The starting design was a 70-residue minibinder that laid one strand along an exposed strand of fowlpox virus uracil-DNA glycosylase, with a helix resting on the target to either side.

Target sequence: MKTLKLNNWPYPIEYHEDWENIINHISDVIEETGPWLLEENTSPSHENIFKQLKQSLKDKRVCIVGIDPYPTDATGVPFESPDFSKKTIKAIAENISRRYNVRLFKNYNFLFVEGVLAWNYYLSCREGETKSHKIFWERLADVFINHIAAYVSVFYFLGKSDFSNFRSILNSPTTVVVGYHPAARNRQFDTDETFEIVNTLLELKNEPRINWVQGFEI

Starting binder sequence: MTEEELEEEFEEIFDEIAEEVKEVDLNVLVLGKINKDGTFTFKIIAVDMSDPESVAKAKEEFEEFEKENQ

Structure prediction before any mutation:
Amino acid sequence: MKTLKLNNWPYPIEYHEDWENIINHISDVIEETGPWLLEENTSPSHENIFKQLKQSLKDKRVCIVGIDPYPTDATGVPFESPDFSKKTIKAIAENISRRYNVRLFKNYNFLFVEGVLAWNYYLSCREGETKSHKIFWERLADVFINHIAAYVSVFYFLGKSDFSNFRSILNSPTTVVVGYHPAARNRQFDTDETFEIVNTLLELKNEPRINWVQGFEI
Amino acid sequence: MTEEELEEEFEEIFDEIAEEVKEVDLNVLVLGKINKDGTFTFKIIAVDMSDPESVAKAKEEFEEFEKENQ
């Protein structure tokens, strides 16, 4: 774990060494634009905005991409809801539970799933306002995704609208799985099979399957 | 084409792909590559997991696309 200290951002940024090749670019953008974020109440809180950089990359095969953090109470870990109150992670947990016959659980967190990187395309939003920091993050979002693309075999979007905001597929041959959003109004996510489609594609690439059940807390 | 012209072409093609993906009422694979001449090739594969023929076709199309990238 490495630490980036900046002049215009008061919180030391901890990051895994797998991000080293882009850390100077990240530094330049945060030094320029970080003071703007400090004037707002954000989700996640300021000290947690860069928490997703603590994840390693060399051990990842799949990147699950969310567009931005929960508008309230985001932790800096994509999809994480410590009190299991967020509809998105509840729907994800229920889909995986039905698919893989897990009868009892208290929570779900992708951090526990080997081979999976959970990533928010925009690292923050103004508290209560989804997608409100698109202008702020668009300068870095492609830099992050292009860097991640060197490590993962599959990008996985839980929503067709979320996929439509994505511009950085092509630093290498790209495989993208697009499912329904967990909050889709017609309950289309209830029967979504994309967790298993991801595993089918990994097998075709001669890569290990993802054990999605690892994300459950019991 | 210049690099700027290729980037503009990518954004136009991606916008068309993103709209097509929204209109498909199935799970979708999007496969992309950069050709030797710098242009982009995309393939969209709709998958009906309840239909074994759809799954088999999707696997064949994926494997063909992957072989073209080797």
């Amino acid at each position: 774990m490495k630490t980036l200290k900046l002049n215009n951002w008061p919180y030391p940024i901890e990051y895994h060494e797998d991000w080293e090749n882009i850390i100077n670019h990240i530094s330049d953008v945060i030094e320029e634009t970080g003071p703007w974020l400090l004037e707002e109440n954000t989700s996640p809180s300021h000290e947690n905005i860069f928490k997703q950089l603590k994840q390693s990359l060399k051990d990842k095969r799949v990147c699950i991409v969310g567009i931005d953090p929960y508008p309230t109470d985001a932790t800096g870990v994509p999809f994480e809801s410590p009190d299991f109150s967020k509809k998105t992670i509840k729907a994800i947990a229920e889909n995986i539970s039905r698919r893989y016959n897990v009868r009892l659980f208290k929570n779900y967190n992708f951090l526990f799933v080997e081979g999976v990187l959970a990533w928010n395309y925009y690292l923050s939003c103004r508290e209560g306002e989804t997608k409100s920091h698109k202008i702020f993050w668009e300068r870095l979002a492609d830099v992050f995704i292009n860097h991640i693309a060197a490590y993962v075999s599959v990008f996985y979007f839980l929503g067709k609208s979320d996929f439509s905001n994505f511009r950085s597929i092509l630093n290498s041959p790209t495989t993208v799985v697009v499912g329904y959003h967990p909050a889709a109004r017609n309950r289309q996510f209830d029967t979504d099979e994309t967790f298993e489609i991801v595993n089918t594609l990994l097998e075709l690439k001669n890569e290990p399957r993802i054990n999605w059940v690892q994300g459950f807390e019991i | 084409m210049t690099e700027e012209e290729l980037e503009e072409e990518f954004e136009e093609i991606f916008d068309e792909i993103a709209e097509e993906v929204k209109e498909v009422d199935l799970n979708v694979l999007v496969l992309g590559k950069i050709n030797k001449d710098g242009t982009f090739t995309f393939k969209i594969i709709a998958v009906d997991m309840s239909d074994p023929e759809s799954v088999a076709k999707a696997k064949e199309e994926f494997e063909e696309f992957e072989k073209e990238n080797q």

Binder residues V28, V30 and G32 paired through their backbones with target V178, V176 and T174. The binder's first helix covered target F163 to L170, its second lay against T200 to K205, and the loop before its pairing strand reached K160, Y180 and D192. All structures and outcomes described here were computed rather than measured, and real binding may differ.

Round 1 made the binder replacements V28→P + F40→V + E66→K. V28 had paired with target V178, while F40 only grazed L170, and E66 grazed T175 and K205. The variant was predicted to bind far worse and could not be placed reliably on the target. Proline lacks the backbone NH used in strand pairing, making it a plausible cause, though the other changes may have contributed.

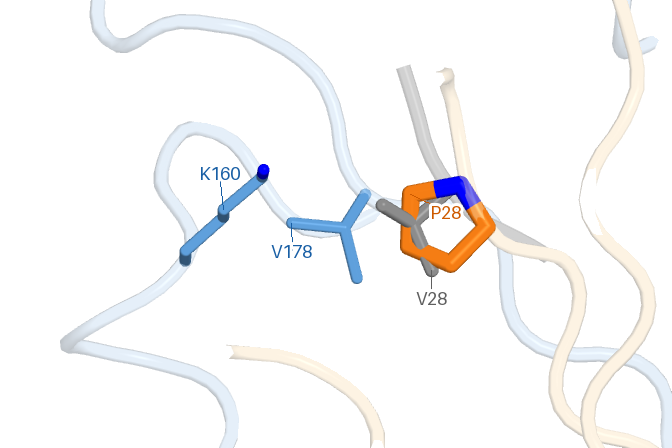
V28→P beside target K160 and V178, with the old side chain gray, the new one orange and target residues blue. Each close-up shows one of several predicted models, with close polar atoms joined by dashes; the text counts only contacts that most of the models share.

Round 2 tried V24→I + V28→P, at valines whose backbones bonded to target K160 and V178. Predicted binding was worse. Both positions kept a backbone bond, and P28 packed against K160 and V178, but binder D25 and L26 lost hydrogen bonds to Y180 and K160, respectively. The proline may have distorted the adjoining loop.

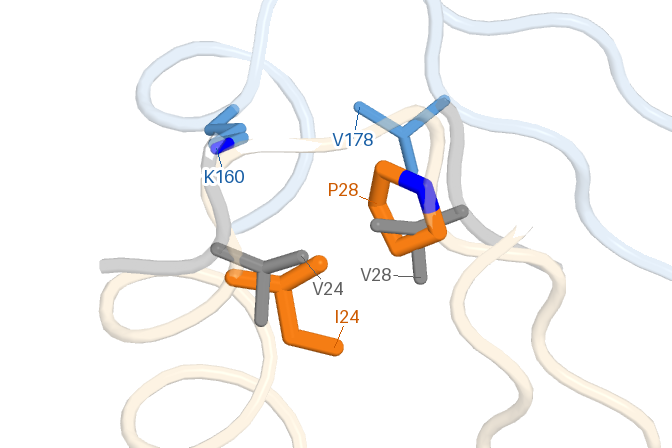
V24→I + V28→P beside target K160 and V178.

In round 3, F10→L replaced a ring in the first helix that lay on target R167 and L170. The design was predicted to bind worse, with some doubt. L10 scarcely reached L170, and R167 traded its salt bridge with binder D15 for one with E7. Leucine was perhaps too small to cover this patch.

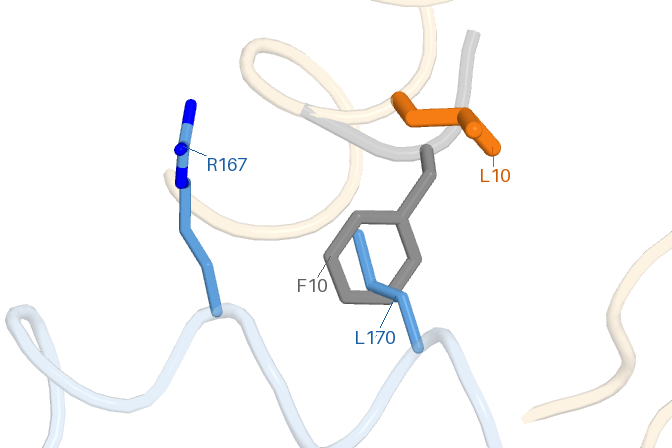
F10→L beside target R167 and L170.

Round 4 combined E11→D + V30→I + A58→M. V30 had touched target F163 and paired with V176; the other two had no steady partner. This variant was predicted to bind far better and became the best design so far. D11 formed a salt bridge with target R167, I30 kept the valine's contacts, and M58 reached T200. A well-placed charge and added nonpolar bulk could both have helped, but their shares could not be separated.

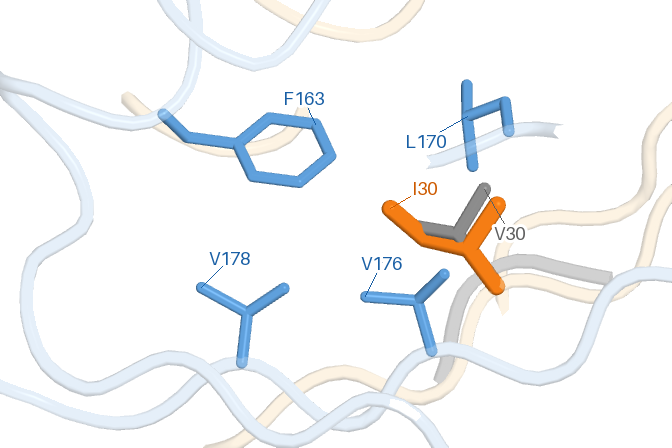
V30→I among target F163, L170, V176 and V178.

On that new background, round 5 introduced N27→V + F42→Y + K59→V. N27 had hydrogen-bonded to target D192 and the E193 backbone while resting on T194 and I197. K59 lay on target T200 and L204, and F42 had no steady contact. Modelled binding was far worse, with no dependable placement of the binder. Valine cannot make asparagine's side-chain hydrogen bonds or match lysine's reach, and either loss may have mattered.

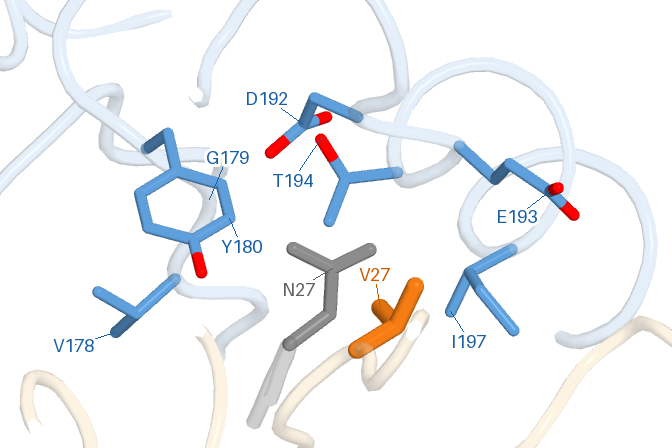
N27→V near target Y180, D192, E193, T194 and I197.

Round 6, N27→R + M49→Y, changed the same asparagine and a loop methionine lying on target E193, E196 and I197. The pair was predicted to bind far worse. R27 did form a salt bridge with target D192, and Y49 a hydrogen bond with T200, but the bond to the E193 backbone disappeared, as did one from binder D25 to Y180. The larger residues may have unsettled a closely fitted loop.

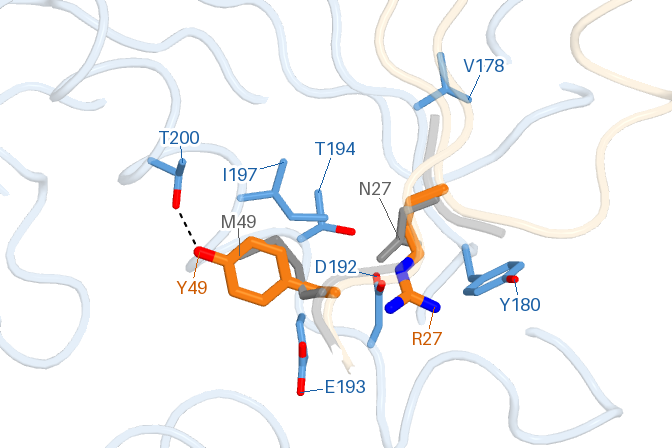
N27→R + M49→Y near target Y180, D192, E193, I197 and T200.

Round 7 made N27→P + V28→P + F62→Y, altering the partners of target D192 and V178 along with a ring that spanned T175, L201, L204 and K205. The prediction was for far worse binding. P27 touched only target Y180 and Y62 only L204, although P28 still bonded to V178. Consecutive prolines probably constrained the entry to the strand, and the added hydroxyl may have suited the nonpolar patch poorly.

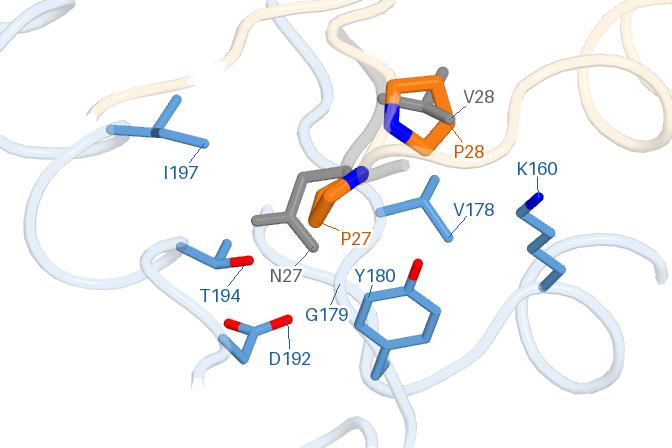
N27→P + V28→P near target K160, V178, Y180 and D192.

Round 8 tested V28→P alone, at the valine paired with target V178. It was predicted to bind far worse than the best design so far. The pairing vanished, P28 leaned on target K160 instead, and the first helix lost several contacts. Proline was thus harmful by itself. Since other proline variants had kept a bond to V178, the cost probably involved backbone shape as well as hydrogen bonding.

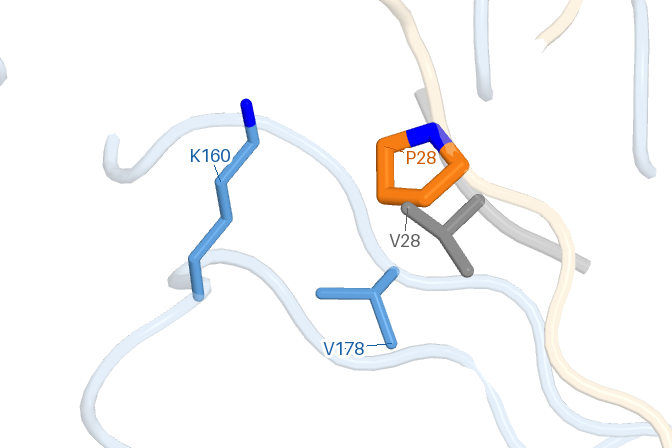
V28→P beside target K160 and V178.

Round 9 moved along the strand with L29→V + G32→I. L29 had touched target L201, and G32 had paired with T174. Predicted binding was about the same, and the pair was not kept. V29 still reached L201 and I32 added packing against T174, but binder F10 and F14 left target L170 and D11 lost its salt bridge. Gains and losses may have cancelled.

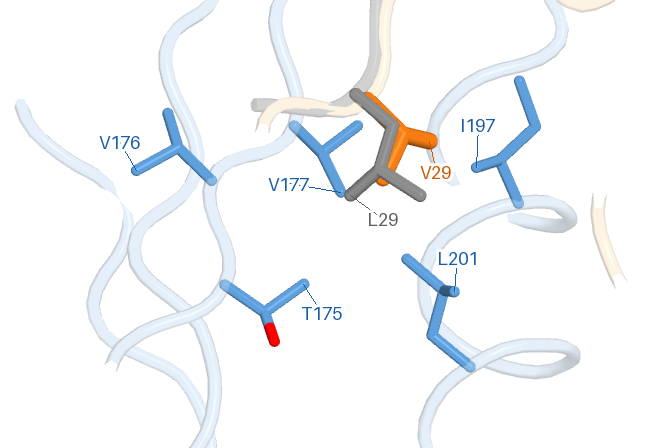
L29→V among target T175, V177, I197 and L201.

Round 10 brought N27→M + K33→S, replacing the asparagine bonded to target D192 and E193 and a lysine that brushed S172 and P173. The result was worse predicted binding. M27 lay against target V177, T194 and I197 without those hydrogen bonds, and S33 found no steady partner. Nonpolar packing seemed an inadequate substitute for the amide.

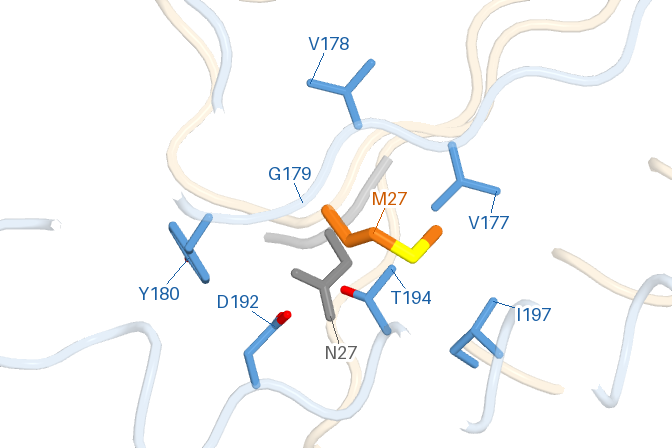
N27→M near target V177, D192, T194 and I197.

In round 11, G32→I + I34→V changed the glycine paired with target T174 and an isoleucine that touched S172 and bonded to it through the backbone. The variant was predicted to bind slightly better and was carried forward. I32 kept the pairing and packed against T174, while V34 touched S172 without the bond. Binder F10 shifted from target L170 to S168 and I169. A side chain at position 32 may have helped, though it had brought no net gain alongside L29→V.

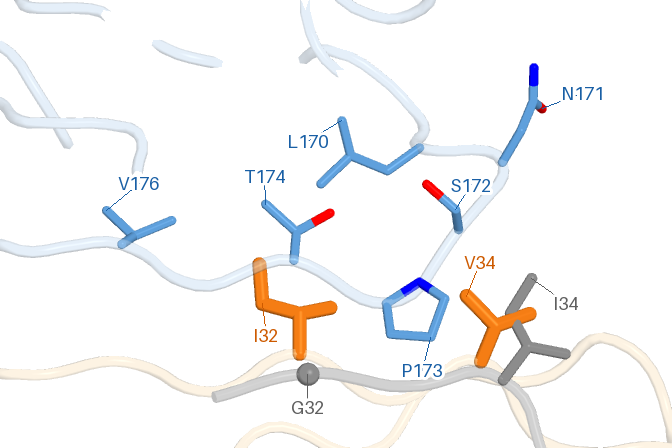
G32→I + I34→V beside target L170, S172, P173 and T174.

Round 12 tried A18→V, where the first helix rested on target S164. Modelled binding was essentially unchanged, so alanine stayed. V18 met the same serine, suggesting room for a larger side chain but little to gain from it.

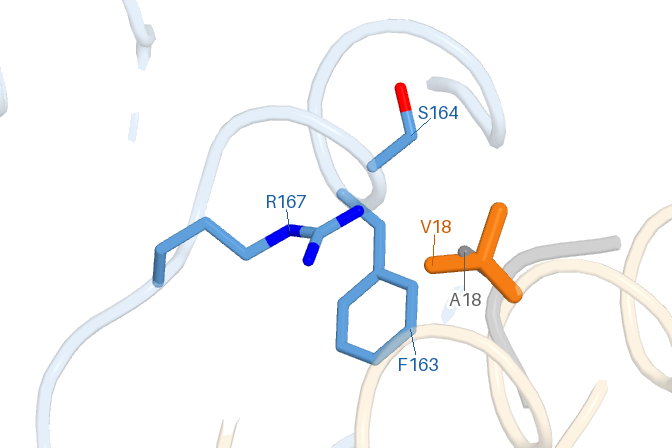
A18→V beside target F163, S164 and R167.

Round 13 made the single replacement I32→M, at the residue that paired with and lay against target T174. It was predicted to bind better and became the best design so far. M32 kept both interactions, binder D11 regained its salt bridge with target R167, and K33 settled on P173. The contacts at position 32 did not explain the gain, but a flexible, unbranched side chain may have let its neighbours sit more comfortably.

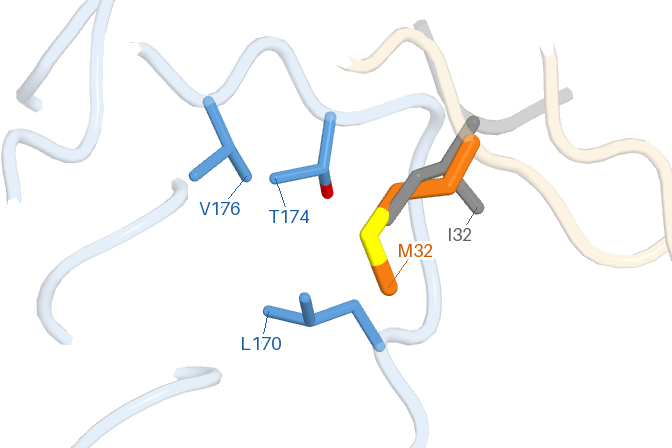
I32→M among target L170, T174 and V176.

In round 14, A18→G removed the methyl group facing target S164. Binding was predicted to be worse. G18 hardly met the serine, and binder F10 and D11 lost their packing and salt bridge with target R167. Glycine probably both left a gap and loosened the helix, whereas alanine and valine had maintained the contact.

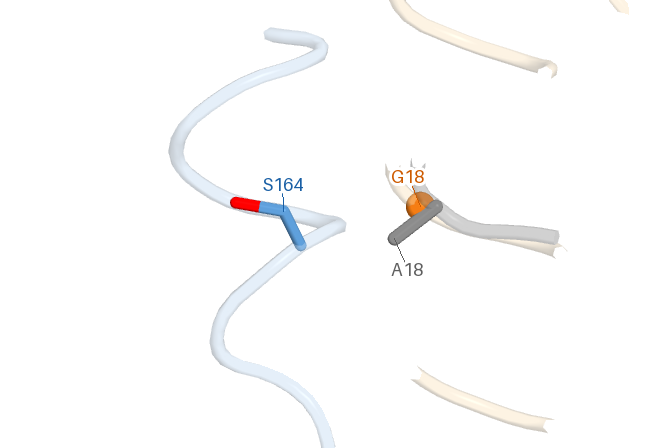
A18→G beside target S164.

Round 15 combined F10→D + D15→Q + I30→T. F10 had covered target R167, S168 and I169, D15 had formed a salt bridge with R167, and I30 had touched F163. This design was predicted to bind far worse. D10 only grazed I169, Q15 had no steady partner, and T30 stayed paired with V176 but left F163. Binder F14 also withdrew from F163 and S164. Losing nonpolar cover and a charge pair together likely weakened this flank.

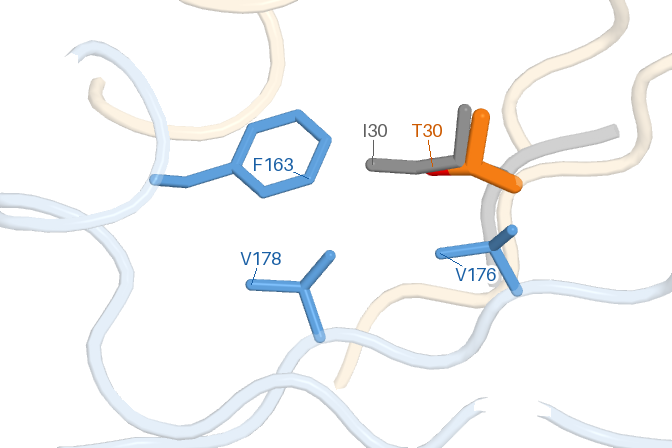
I30→T among target F163, V176 and V178.

Round 16 tried N27→A + I30→V, at the residues that bonded to target D192 and E193 and packed against F163. Predicted binding was worse. V30 kept the isoleucine's contacts, whereas A27 merely brushed target V178, T194 and I197, and binder D25 lost bonds to Y180 and Q188. The missing amide seemed the likelier cause, although the smaller valine may have added to it.

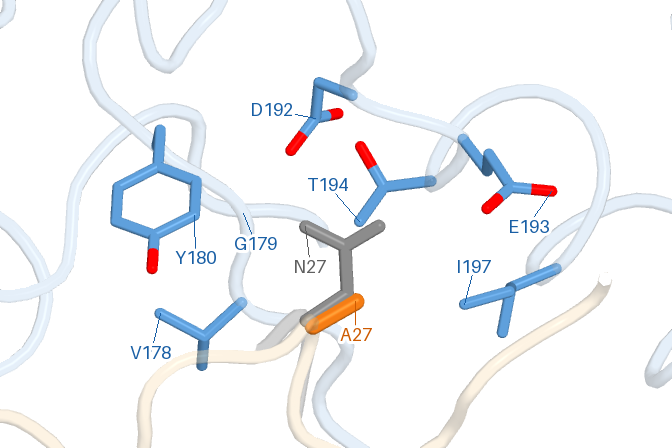
N27→A near target V178, D192, E193, T194 and I197.

The best design overall came from round 13 and carried E11→D + V30→I + G32→M + I34→V + A58→M. It was predicted to bind far better than the starting design, with a confidently modelled interface.

Final binder sequence: MTEEELEEEFDEIFDEIAEEVKEVDLNVLILMKVNKDGTFTFKIIAVDMSDPESVAKMKEEFEEFEKENQ

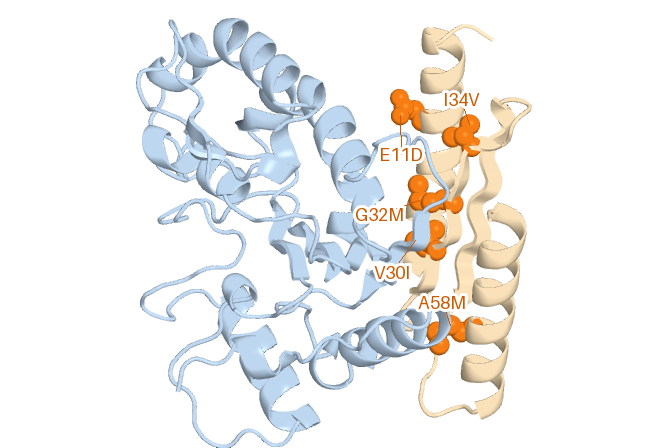
The final complex, with the target pale blue, the binder pale orange and side chains that differ from the start as orange spheres.

The predictions favored a binder whose positions 28, 30 and 32 paired with target V178, V176 and T174 and carried nonpolar side chains, with valine, isoleucine and methionine the best combination tried. In the first helix, they favored phenylalanines at 10 and 14 over the target's F163 to I169 stretch, aspartates at 11 and 15 beside R167, and alanine or valine at 18 against S164. On the other flank, binder M49, M58, K59 and F62 covered the target helix around I197, L201 and L204.

Asparagine at binder position 27 appeared to tie the loop to target D192 and E193: every variant without it was predicted to bind worse, although each also carried other replacements. The changes to avoid were proline at 28, glycine at 18 and, less certainly, a smaller or charged residue at 10 or a polar one at 30.